Editing a minibinder against a HEPN domain protein from Sphaerobacter thermophilus

The target is a HEPN domain protein from Sphaerobacter thermophilus, possibly one domain of the full protein.

Target sequence: MKKRTVQHLATADRNRDIAWQLAQITNIQPSPTEWSVVVGFYAAVHYVNAFLWERLDYEPKSHQDRSRLVNLTAELRPIASSYTLLLDYAYKARYEPGFRLTRDDVIDVLRNDVDGIAQHIRRELGLIP

Starting binder, 63 residues: MLSREEALQALQELLSEINEDWIELYASASSSGGSSDSFDDKDDEEFENYIKKFYIILKLLNQ

Every structure and every outcome described here was computed, from models and their interface scores; nothing was measured at the bench.

The first step makes two edits in the binder's second helix, E48D and F54V. In the starting design, which serves as the first template, Glu48 forms a salt bridge with the target's Arg14 and a hydrogen bond with its His46, while Phe54 packs against the target's Leu22 and Val39. The pair is predicted to be harmless, ranking level with the template, which stays as it was. Asp48 keeps the salt bridge but loses His46, and Val54 now meets the target's Trp35 instead. Asp carries the same charge as Glu, which probably helps to explain the small effect.

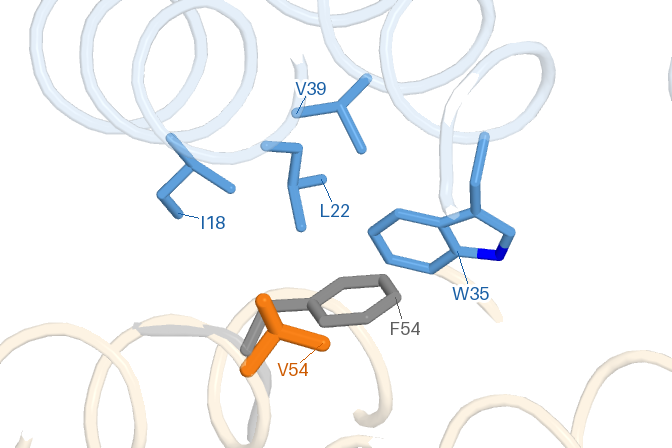
The F54V edit, with the old side chain in gray, the new one in orange and the target's Ile18, Leu22, Trp35 and Val39 in blue. Only one of the repeated predictions is pictured each time, with dashes for its possible hydrogen bonds; a bond that most other predictions lack is treated as absent in the text.

Next come I51W and N62L, also in helix 2. Ile51 sits against the target's Asn15, Val39 and Tyr42, and Asn62 hydrogen-bonds to its Gln21. By the model, this version is far less likely to bind, and the template is kept. No trustworthy placement of the variant emerges, so its new contacts can't be read. Trp is much larger than Ile and may not fit the same space, though the loss of Asn62 could matter too.

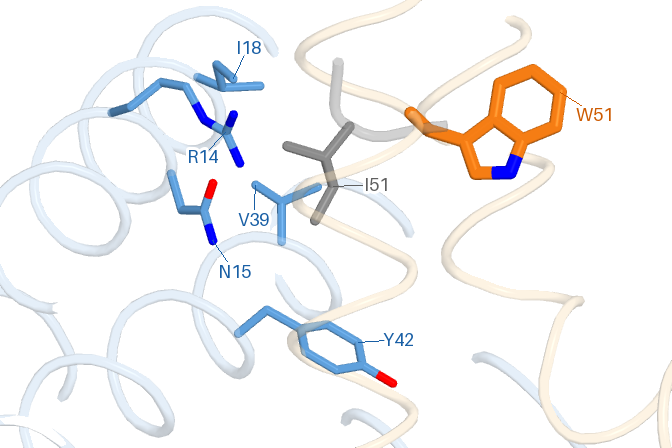
The I51W edit, with the variant laid onto the earlier design's pose, near the target's Arg14, Asn15, Ile18, Val39 and Tyr42.

The third step moves to helix 1 with Q12E and W22M. Gln12 touches the target's Ile28 and hydrogen-bonds to the backbone of its Gln29. Trp22 covers the target's Trp35, Ala93 and Arg94, and also hydrogen-bonds to the backbone of Arg94. The double edit ranks higher, and both changes enter the template. Glu12 keeps its hydrogen bond and adds packing on Gln29; Met22 still covers Trp35 and Arg94 but gives up Ala93 and the hydrogen bond. The contacts don't settle which edit helps, since one side gains a little and the other loses some.

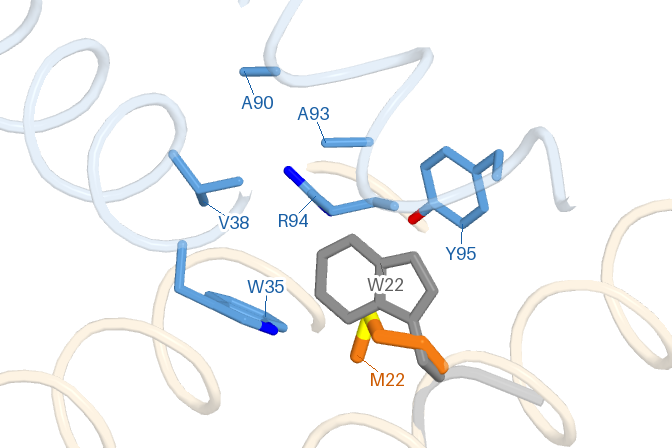
The W22M edit, beside the target's Trp35, Val38, Ala90, Ala93, Arg94 and Tyr95.

Y26V and E48F are tried together on the new template. Tyr26, in helix 1, lies against the target's Tyr95, Glu96 and Pro97; Glu48 still pairs with Arg14 and His46. The calculation strongly disfavors the combination, so neither edit is kept. Again the model gives no dependable pose. A likely reason is that Phe48 has no charge to offer Arg14, while Val26 lacks the aromatic ring that met Tyr95; the two effects can't be separated.

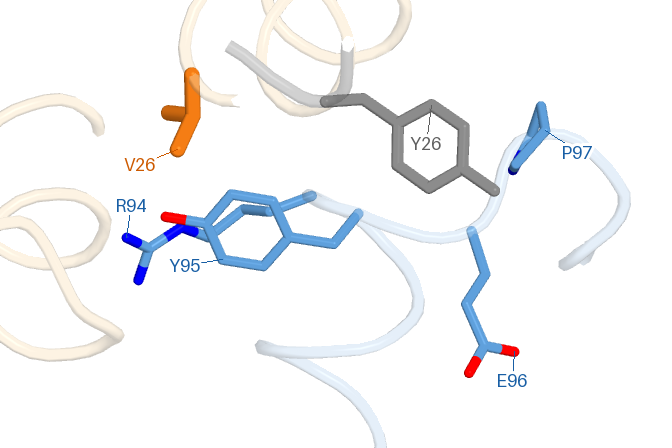
The Y26V edit, with the variant laid onto the earlier design's pose, near the target's Arg94, Tyr95, Glu96 and Pro97.

The following step pairs E12L with I51Q. Glu12 packs on the target's Ile28 and Gln29 and hydrogen-bonds to the backbone of Gln29, and Ile51 rests on Asn15, Val39 and Tyr42. This design is expected to have greatly reduced affinity, and the template is unchanged. With no reliable pose, new contacts are unknown. Leu12 cannot make the side-chain hydrogen bond, and Gln51 puts a polar group where a nonpolar one had packed; either could contribute.

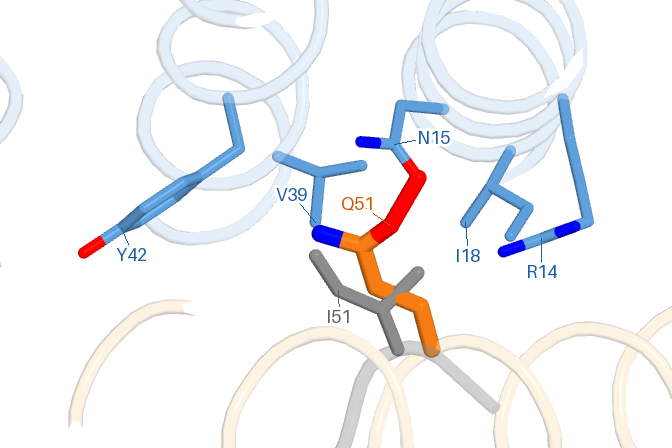
The I51Q edit, near the target's Arg14, Asn15, Ile18, Val39 and Tyr42.

D37L and D40Q fall at the start of helix 2. Asp37 has no steady contact with the target, and Asp40 only grazes its His63. Together they are predicted to be helpful, and both are carried forward. Yet Leu37 still makes no steady contact, and Gln40 merely brushes the target's Tyr95. The contacts don't explain the gain.

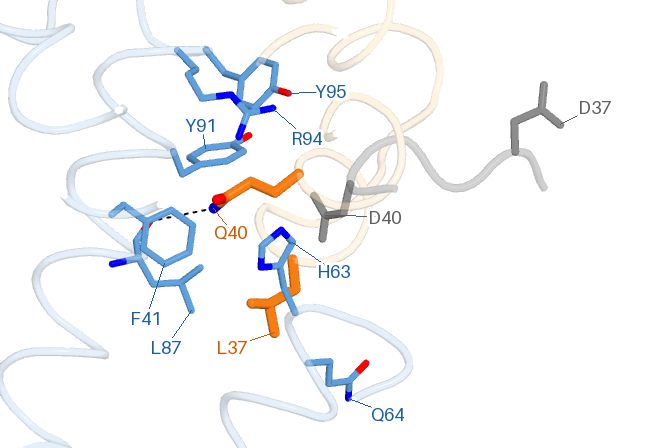
The D40Q and D37L edits, near the target's Phe41, His63, Gln64, Leu87, Tyr91, Arg94 and Tyr95.

L8K is a single edit near the beginning of helix 1, where Leu8 lightly touches the target's Ile25 and Ile28. It ranks lower, and Leu8 stays. Lys8 gains a hydrogen bond to the backbone of the target's Asn27, but nearby Leu11 loses Ile25, and Glu12 loses both its packing and its hydrogen bond at Gln29. A charged side chain probably suits this pair of isoleucines less well than a nonpolar one.

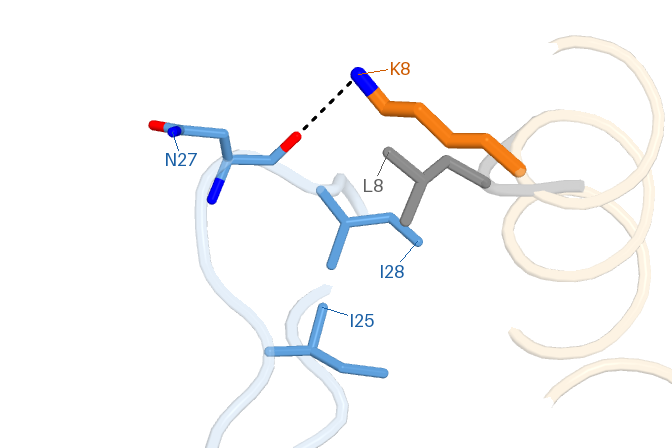
The L8K edit, beside the target's Ile25, Asn27 and Ile28.

D43I, another single edit, lies on helix 2, where Asp43 hydrogen-bonds to the target's Tyr95. The calculation favors the change, and Ile43 joins the template. It packs on Tyr95 in place of the hydrogen bond, and Phe54 gains contact with the target's Ile18, although Leu25 lets go of Tyr95. A nonpolar side chain is plausibly a better match for the aromatic ring.

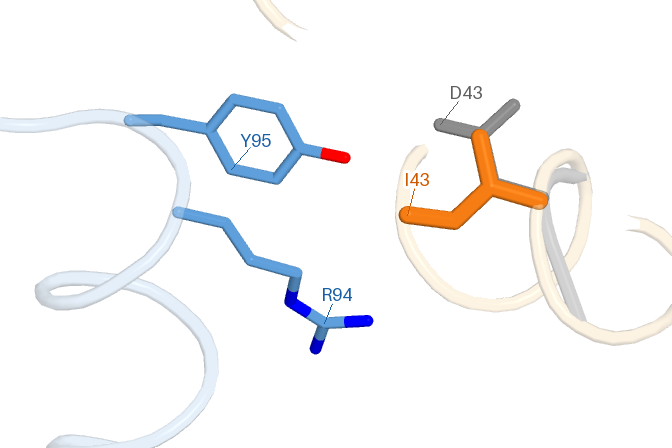
The D43I edit, beside the target's Arg94 and Tyr95.

I18Y and N19M change neighbors in helix 1. Ile18 packs on the target's Trp35, and Asn19 hydrogen-bonds to that same residue. The pair ranks far lower and is dropped. Tyr18 still packs on Trp35, but Met19 trades the hydrogen bond for contact with the target's Pro30. Elsewhere, Met22 loses Trp35, Asp44 loses its packing on His63 and Ile51 loses Asn15, while Leu8, Phe47 and Ile51 pick up other contacts. The larger Tyr may disturb the surrounding packing, but the step can't assign the blame.

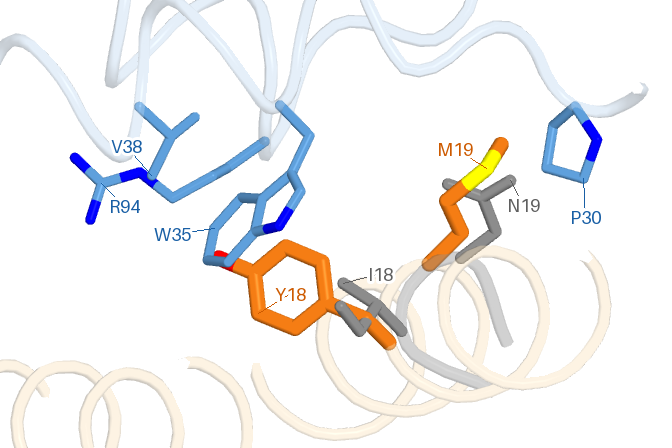
The I18Y and N19M edits, near the target's Pro30, Trp35, Val38 and Arg94.

Three edits come next: E12N, N19F and F47Y. Glu12 and Asn19 have the roles already described, and Phe47, in helix 2, packs on the target's Trp35, Val38, Tyr42 and Arg94. The model considers this triple variant much less likely to bind, and the template stands. Asn12 keeps Ile28 but loses Gln29. Phe19 meets Pro30 rather than hydrogen-bonding to Trp35. Tyr47 hydrogen-bonds to the target's Asn15 and packs on Val39 and Tyr42, leaving Trp35, Val38 and Arg94. Tyr's added polar group may fit poorly in a largely nonpolar patch, but no single edit can be held responsible.

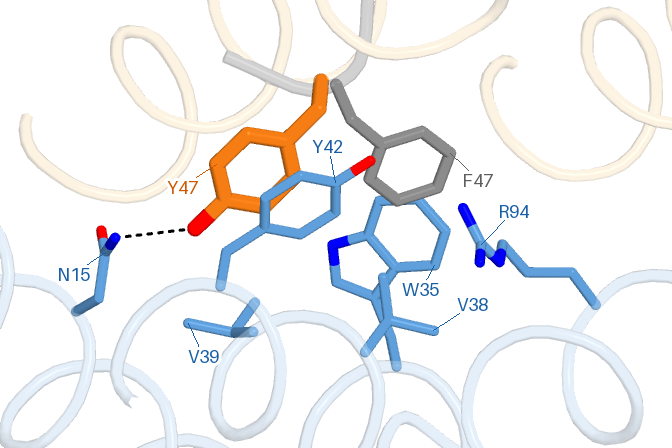
The F47Y edit, near the target's Asn15, Trp35, Val38, Val39, Tyr42 and Arg94.

L2P, F39L and Q40E are made together. Leu2, in the loop before helix 1, has no steady contact; Phe39 packs on Tyr95; and Gln40, as now modelled, touches the target's His63 and Tyr91. The set is expected to enhance affinity, and all three edits are kept. Pro2 and Leu39 make no steady contact, while Glu40 packs on His63 and hydrogen-bonds to its backbone. That new bond may help, though the contributions of the other two edits remain unknown.

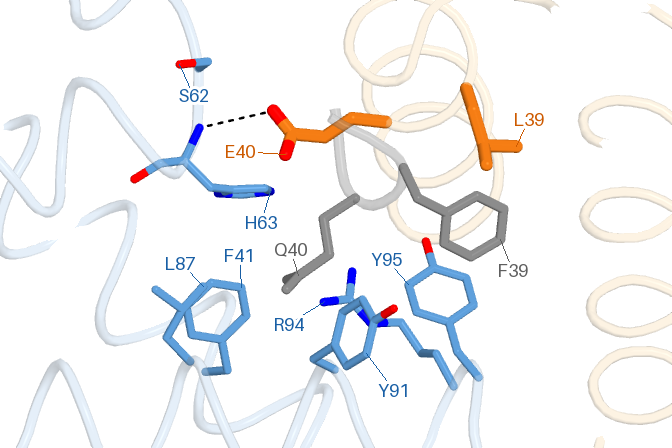
The Q40E and F39L edits, near the target's Phe41, Ser62, His63, Leu87, Tyr91, Arg94 and Tyr95.

I43E returns an acid to position 43, where Ile43 packs on Tyr95. Alone, it is predicted to be harmful, so Ile43 remains. Glu43 hardly contacts Tyr95. Glu40 loses its hydrogen bond to the His63 backbone, Phe47 loses Val38 and Phe54 loses Ile18, against small gains at Ser36, Leu39 and Glu48. As with D43I, the likely reading is that a nonpolar group suits Tyr95 better than a charged one.

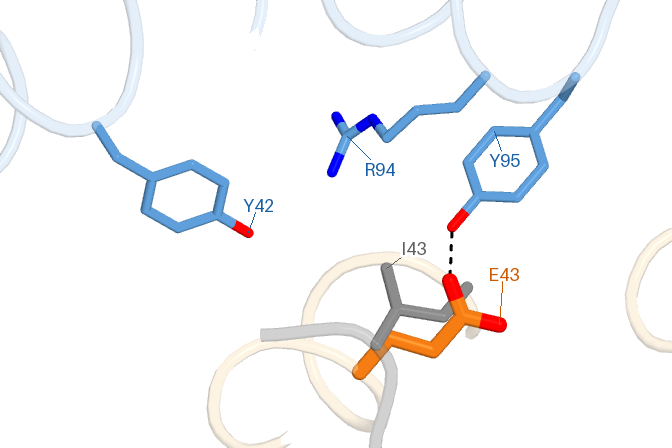
The I43E edit, near the target's Tyr42, Arg94 and Tyr95.

The same I43E is then combined with Y26F and D44G. Tyr26 packs on Tyr95, and Asp44, in helix 2, packs on and hydrogen-bonds to the target's Tyr42 and His63. The trio is strongly disfavored by the calculation, and the template is retained. Phe26 still packs on Tyr95, and Glu43 now forms a salt bridge with Arg94 and a hydrogen bond with Tyr95, but Gly44 has no steady contact. Glycine has no side chain to replace Asp44's bonds, a probable part of the cost.

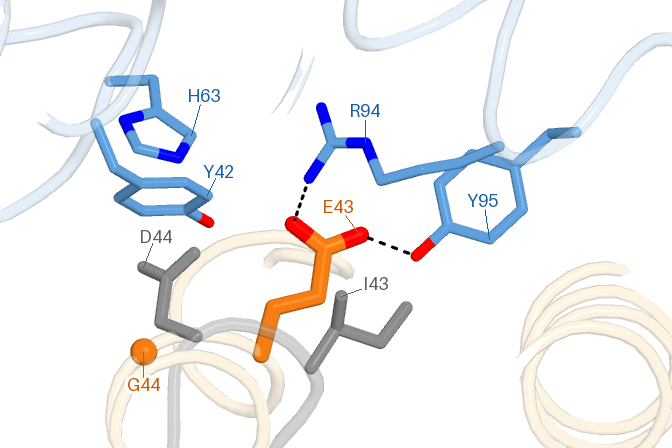
The I43E and D44G edits, near the target's Tyr42, His63, Arg94 and Tyr95.

Y26F is also tried by itself, again replacing a Tyr that packs on Tyr95. It makes essentially no difference to the ranking, and Tyr26 stays in the template. Phe26 packs on the same residue, which suggests that the aromatic ring matters more here than the hydroxyl.

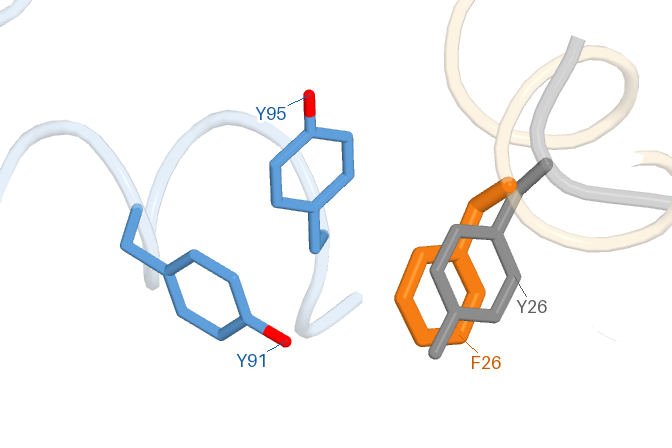
The Y26F edit, beside the target's Tyr91 and Tyr95.

Y50F removes a hydroxyl from helix 2, at a residue with no steady target contact. Even so, the variant ranks far lower, and Tyr50 is kept. Phe50 has no steady contact either, so the interface offers no explanation.

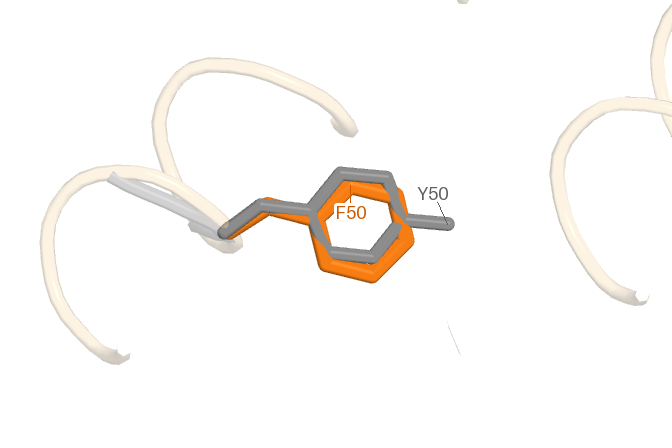
The Y50F edit, with no target residue close enough to be drawn.

N19S and Y50F are made together. Asn19 hydrogen-bonds to Trp35, while Tyr50 again lacks a steady target contact. The double variant is less likely to bind, by the model, and neither edit is adopted. Ser19 only skims Trp35, Asp44 loses its packing on His63 and Phe47 loses Arg94. The shorter Ser may reach Trp35 less well, but Y50F clouds any verdict on it.

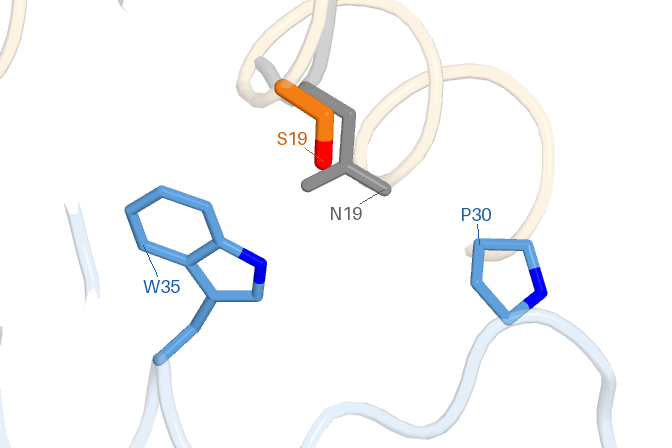
The N19S edit, beside the target's Pro30 and Trp35.

The best design of the run is therefore the template set by L2P, F39L and Q40E, which also carries Q12E, W22M, D37L and D43I. It is predicted to rank far above the starting design.

Final binder: MPSREEALQALEELLSEINEDMIELYASASSSGGSSLSLEDKIDEEFENYIKKFYIILKLLNQ

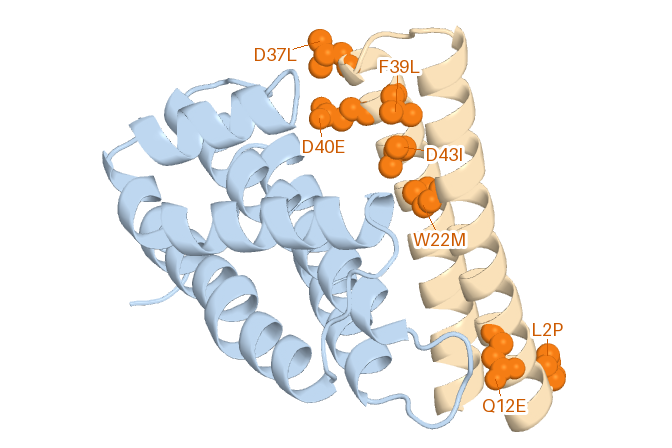
The whole final complex, with the target in pale blue, the binder in pale orange and the side chains that differ from the start as orange spheres.

What the predictions favor is a binder that lays two helices across this surface, mostly nonpolar, with polar groups at a few chosen points. On helix 1, Leu8, Leu11 and Leu15 face the target's isoleucines, prolines and Trp35; a charge at position 8 is disfavored. Glu12 suits the Gln29 backbone, and Asn19 is worth keeping for Trp35, though its replacements were always tested alongside other edits. Position 26 wants an aromatic ring, and Tyr and Phe serve equally well.

On helix 2, position 43 gives the clearest lesson: Ile is preferred to Asp or Glu against Tyr95. Ile51 and Phe47 appear to want nonpolar side chains of about their present size, and Asp44 seems valuable for Tyr42 and His63, but these three were changed only in combinations. An acid at position 48 can pair with Arg14. Tyr50 should be left alone, even though its contacts don't show why. Above all, a new hydrogen bond or salt bridge is no guarantee of a better design if it costs the packing around it.